Student: The target is an archaeal ribonuclease M5, and this mostly helical site mixes tryptophans and leucines with lysines and arginines. How does a binder cover the greasy patches while accommodating the charges?

The target sequence is MDYEQTLEELEEVLTELREENKTVPIIVEGDKDIAALRKLEMPGEIIRFNKGRSVPDFCDIIAQKHKNIILLTDWDWRGNRLCLSIKKHLENYVNCNLKYREVFTKRSICRTVEGLPSWIETLKNKIHPE

The starting 76-residue minibinder is PKLTIDQAKDQFIEDLKKGATPFIGEKVFDQAGVTTKAQGKAFLRELARRNPDYRADINRMMRQLFGIDLDDPDDQ

Here is the predicted structure of the unmutated complex.
Amino acid sequence: MDYEQTLEELEEVLTELREENKTVPIIVEGDKDIAALRKLEMPGEIIRFNKGRSVPDFCDIIAQKHKNIILLTDWDWRGNRLCLSIKKHLENYVNCNLKYREVFTKRSICRTVEGLPSWIETLKNKIHPE
Amino acid sequence: PKLTIDQAKDQFIEDLKKGATPFIGEKVFDQAGVTTKAQGKAFLRELARRNPDYRADINRMMRQLFGIDLDDPDDQ
Repeated sequence: MDYEQTLEELEEVLTELREENKTVPIIVEGDKDIAALRKLEMPGEIIRFNKGRSVPDFCDIIAQKHKNIILLTDWDWRGNRLCLSIKKHLENYVNCNLKYREVFTKRSICRTVEGLPSWIETLKNKIHPE
Repeated sequence: PKLTIDQAKDQFIEDLKKGATPFIGEKVFDQAGVTTKAQGKAFLRELARRNPDYRADINRMMRQLFGIDLDDPDDQ
């Protein structure tokens, strides 16, 4: 793995994500994912999937309030299935941006949003070992 | 049913050839009725056995989805 190129690509994506998040909410699975995105300096609205609601009910609420969202659930088994379920319910009503999730999935050894800050620190240490 | 298990395996390989996103595998799982972790693991293990040229790509998916490494005998 080219650690420097990987870190550069992740930092470019994070810069774009910060800019888009100023006006577009990010959908995540849990509170630890919110904390991770705040460590990565996301400035805008972050919406946690509400475990007390079905996916269709959650998506109805999202569609009433937003025309654009960023989907950023974890990319393990459960997170992928949740992401696809949300996308399927919203795709005819709301623009769902998965661009950032696709890059994180390809460029991360972690399987969760929560793991991104630690992965980025690992990359920095690989590039600057001293 | 949209796909048989064998059709789903063929489609998964075709999607890997195109450099497809992780979601294409998930869509194929849904179309083939692969809905549990145990079914998904079994699917990918057999797919890797039958398609050695794609073992590295399939193992990446196995690590991503299940935290399992096909090359680690303790992950059986």

Tutor: Every structure and outcome here is a computed prediction, untested by experiment. Initially, binder helix 2 sets F23 against target C83, L84, L98 and R101, and pairs E26 with target R81. Binder F29, K37, L65 and F66 surround target W77, while Q64, on helix 4, meets target W75.

Student: As a first step, would the binder edits R60M+Q64Y tighten or loosen the grip?

Tutor: Loosen it greatly, by prediction. Binder Q64 lies against target W75 and hydrogen-bonds to its backbone, while R60 grazes target K106. The variant has no reliable placement, so I can't describe new contacts or blame either edit alone. The starting design stays the baseline.

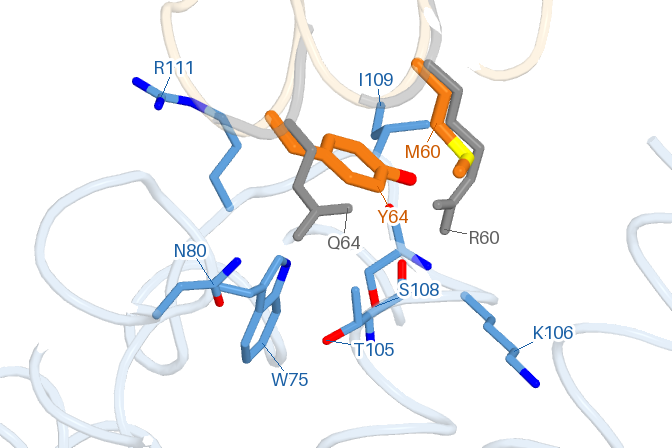
R60M+Q64Y is overlaid on the earlier pose near target W75, K106 and R111, with old side chains gray, new ones orange and target residues blue. Only one of the repeated predictions is pictured each time, with dashes for its possible hydrogen bonds; the text follows the consensus of the predictions, so the two can differ.

Student: Does K9L+I24V raise, lower or preserve binding?

Tutor: It raises predicted binding, and both edits enter the baseline. Neither position, on helices 1 and 2 respectively, steadily touches the target before or after. Elsewhere, binder T21 gains a hydrogen bond to target E102, E26 settles against target R81, and D30 forms a salt bridge with target K88. The effect is presumably indirect.

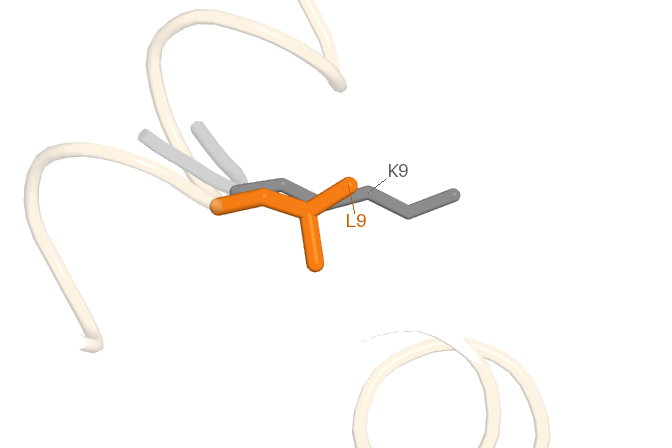
K9L is shown with no target residue near enough to draw.

Student: How would you rate Q31A?

Tutor: Neutral for predicted binding, so the baseline stands. Neither glutamine nor alanine at this helix 2 position keeps contact with the target, which may be why trimming it matters little.

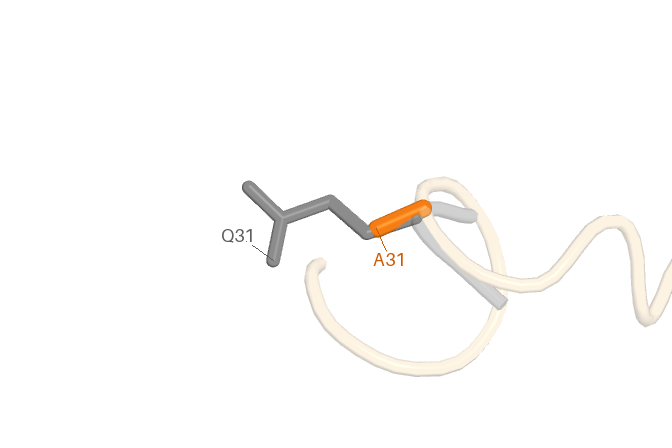
Q31A appears without any target residue in drawing range.

Student: Does P22T outperform the baseline?

Tutor: Yes, it is predicted to bind better, and it is carried forward. The helix 2 proline only brushes target N80 and T105, whereas threonine hydrogen-bonds to N80. Unlike proline, it can donate hydrogen bonds, which plausibly suits that amide. Binder F23 also trades target N80 for K87, R60 bonds to the target K106 backbone, and Q64 switches from the backbone of target W75 to that of T105.

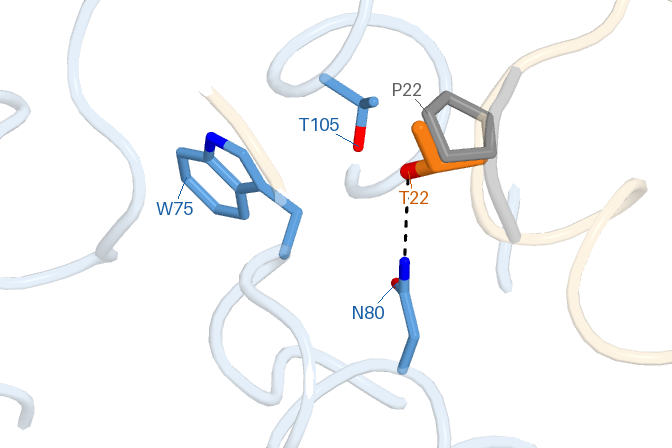
P22T is shown with target W75, N80 and T105.

Student: If L65Y were built, would it beat the baseline?

Tutor: Probably not; it is expected to fall far short. On helix 4, tyrosine keeps leucine's backbone bond to target W77 and adds packing against W77 and N80, but loses the bond to target R111. Binder T22 also loses its bond to target N80, so the larger ring may disturb its neighbours.

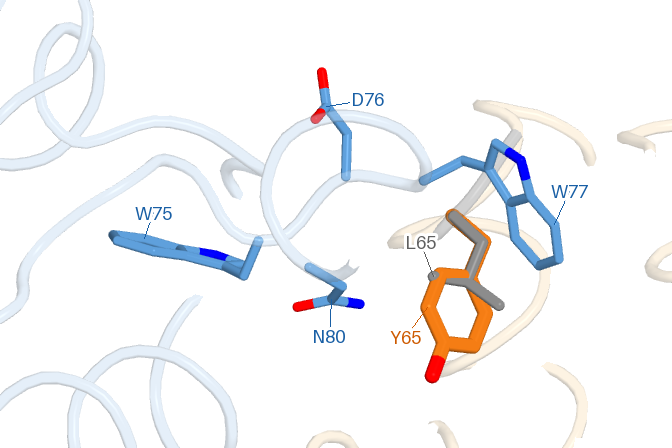
L65Y is shown beside target W75, D76, W77 and N80.

Student: Is T36L+R60Q a stronger or weaker binder than the baseline?

Tutor: Much weaker, as modelled. Binder loop residue T36 skims target W77, and R60 hydrogen-bonds to the backbone of target K106 and S108. Glutamine may lack arginine's reach, but with paired edits and no dependable pose, that is conjecture.

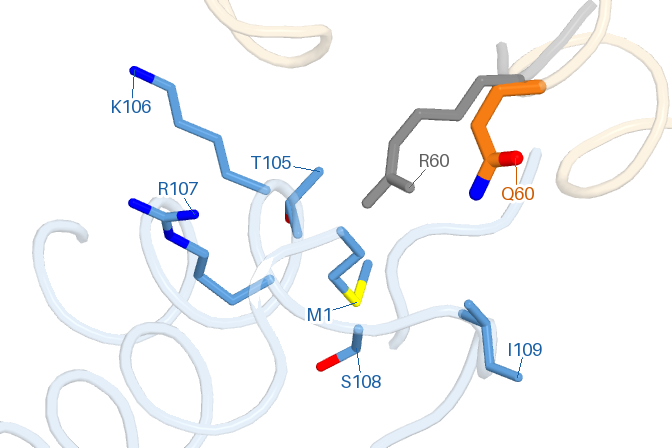
R60Q is overlaid on the earlier pose near target K106, R107 and S108.

Student: Would K37E+Q64N tighten or loosen the grip?

Tutor: Loosen it, the prediction says. Binder position 37, on helix 3, still touches target W77, and position 64 keeps target W75, T105 and R111, so these contacts don't explain the drop. Farther off, binder T21 and T22 lose their hydrogen bonds to target E102 and N80.

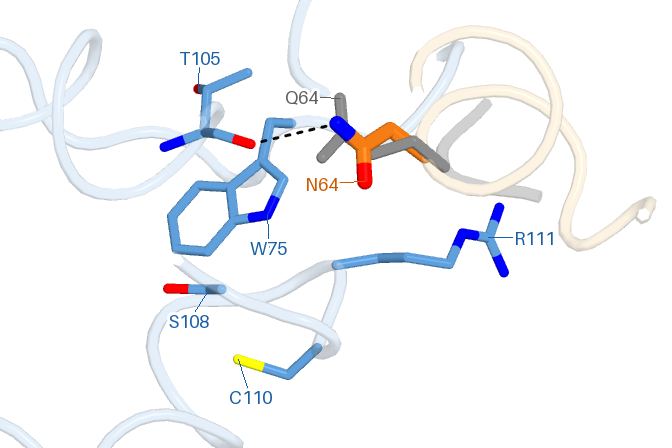
Q64N is shown with target W75, T105 and R111.

Student: Does K27A+R63Y raise, lower or preserve binding?

Tutor: It roughly preserves computed binding, and neither edit is kept. Alanine gives up a glancing contact between helix 2 and target L84. On helix 4, tyrosine retains the backbone bond to target R111 and also leans against that residue, with no evident net gain.

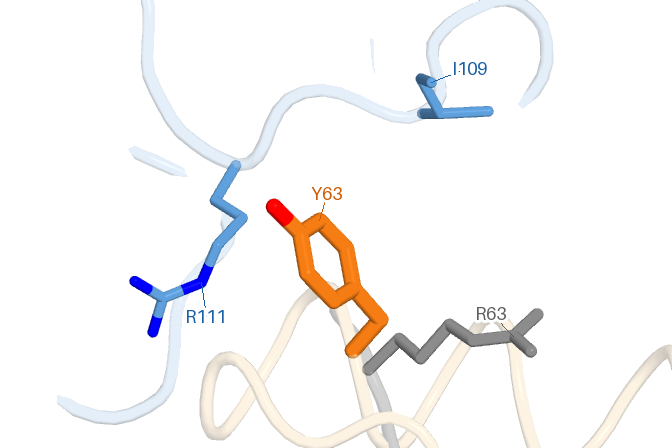
R63Y is shown beside target I109 and R111.

Student: How does E26D rate?

Tutor: Very harmful to predicted binding. Binder E26 stretches along target N80, R81 and L84 and forms a salt bridge with R81. Aspartate has the same charge but is one methylene shorter, and it only grazes them. Lost reach is the likely cause.

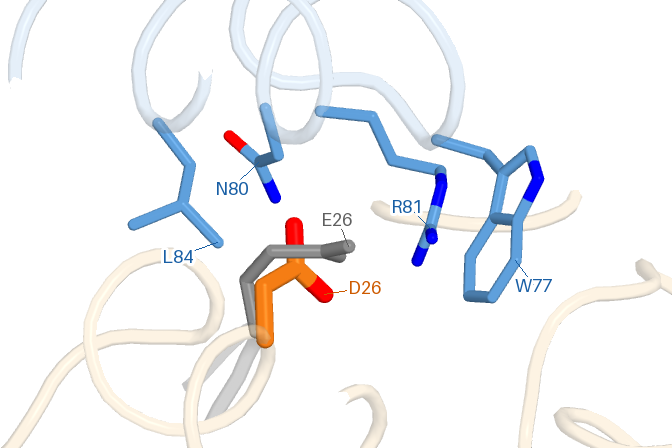
E26D is shown with target W77, N80, R81 and L84.

Student: Does T22N outperform the baseline?

Tutor: No, it is predicted to underperform badly. Threonine's bond to target N80 disappears, asparagine finds no lasting contact, and binder F23 loses target K87. Polarity alone seems insufficient here; threonine's compact shape may matter too.

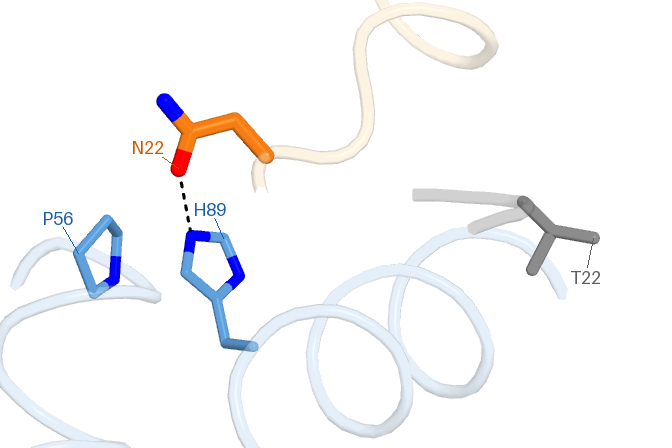
T22N is shown near target P56 and H89, with the old binder overlaid on the new pose.

Student: Assuming F23L+Q64I were built, would it beat the baseline?

Tutor: Probably not; its modelled binding falls far short. Leucine keeps target C83 and L84 and picks up N80, but misses K87 and L98, which phenylalanine's ring reaches. Isoleucine still touches target W75 but lacks glutamine's amide and its bond to the target T105 backbone. Either loss could contribute.

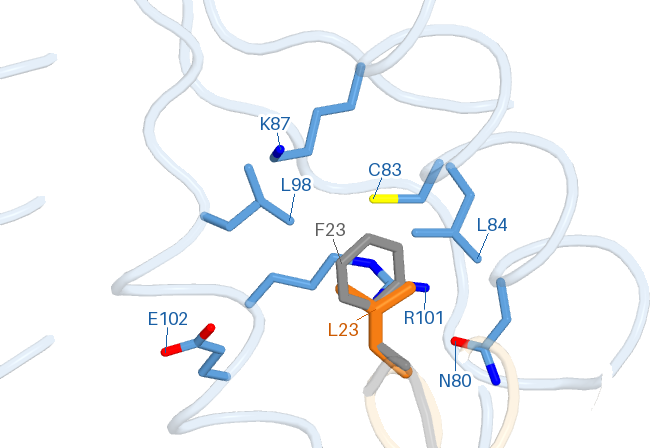
F23L is shown among target C83, L84, K87 and L98.

Student: Is E26F+Q64F stronger or weaker than the baseline?

Tutor: Weaker, by prediction. Both rings find partners: binder F26 meets target W77, N80 and R81, and F64 meets target W75, I109 and R111. However, the salt bridge to target R81 and hydrogen bonds to target T105, E102 and N80 vanish. The new packing apparently fails to compensate.

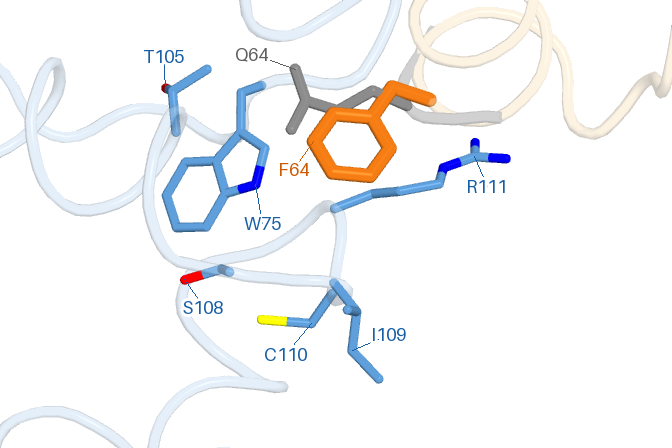
Q64F is shown with target W75, T105, I109 and R111.

Student: Would E26M tighten or loosen the grip?

Tutor: Tighten it, in the model, so it joins the baseline. Methionine gives up the salt bridge and target L84, but lies against target W77, N80 and R81. Binder F23 gains a backbone bond to target N80, and Q64 bonds to the target S108 backbone. Given the aspartate and phenylalanine steps, I infer that flexible reach matters more than charge, although phenylalanine never appears alone.

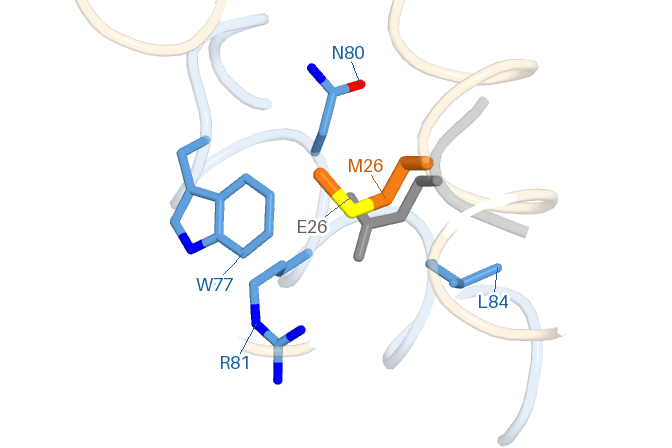
E26M is shown with target W77, N80, R81 and L84.

Student: Does T21S+K27E raise, lower or preserve binding?

Tutor: It is expected to preserve it, leaving the baseline unchanged. In the binder loop, serine keeps the bond to target E102 but sheds threonine's packing against E102, T105 and K106. Glutamate exchanges contact with target L84 for a salt bridge to K87, while binder T22 loses its bond to target N80. Gains and losses may cancel.

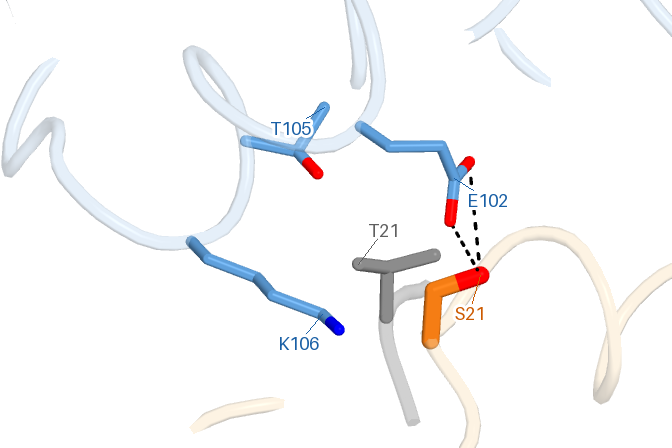
T21S is shown beside target E102, T105 and K106.

Student: How would you rate T22V+F66M?

Tutor: Very harmful, according to the prediction. Valine resembles threonine without the hydroxyl, at a position that bonds to target N80. Methionine replaces a helix 4 ring resting on target W77. No trustworthy pose emerges, and this step cannot separate the edits.

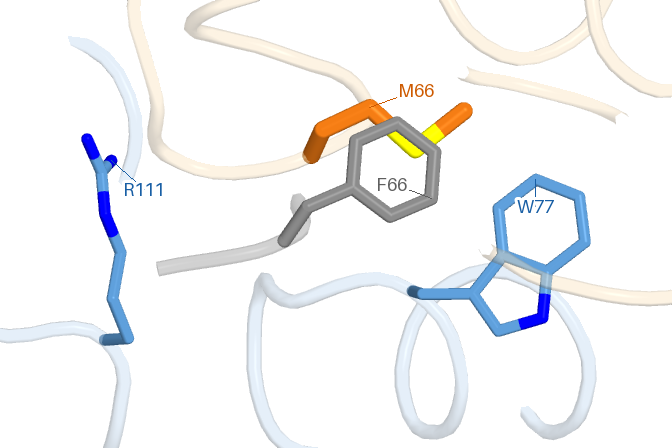
F66M is overlaid on the earlier pose near target W77 and R111.

Student: Does G19Y+G40Y outperform the baseline?

Tutor: No, its computed binding is far poorer. Binder G19, in a loop, just reaches target K106, and G40, on helix 3, brushes target W77. Tyrosines might crowd the interface or strain the fold, but the variant's placement is too uncertain to tell.

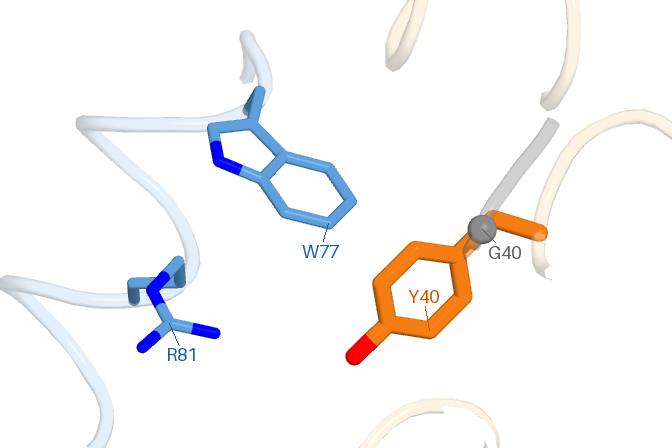
G40Y is overlaid on the earlier pose near target W77 and R81.

Student: Which design is best overall?

Tutor: The one carrying K9L+P22T+I24V+E26M, predicted to bind far better than the start, with a confidently modelled interface.

Its sequence is PKLTIDQALDQFIEDLKKGATTFVGMKVFDQAGVTTKAQGKAFLRELARRNPDYRADINRMMRQLFGIDLDDPDDQ

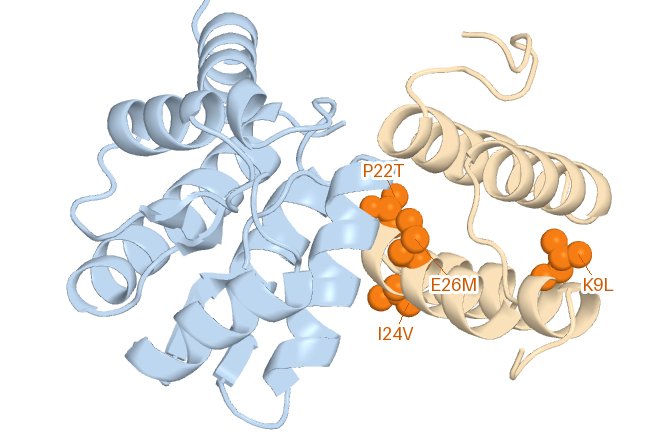
The final complex shows the target in pale blue, the binder in pale orange and side chains that differ from the start as orange spheres.

Student: So what does this target want from a binder?

Tutor: On binder helix 2, the predictions favor threonine at 22 facing target N80, long, flexible methionine at 26, and probably a large aromatic at 23 reaching target L98. Binder F29, K37 and F66 enclose target W77, while T21 and D30 supply polar partners for target E102 and K88. On helix 4, long hydrogen-bond donors at 60 and 64 appear to suit the target backbone from T105 to S108, although the evidence there, as at 23, comes from paired edits. The predictions argue against aspartate at binder position 26, asparagine at 22, tyrosine at 65, and tyrosines together at 19 and 40.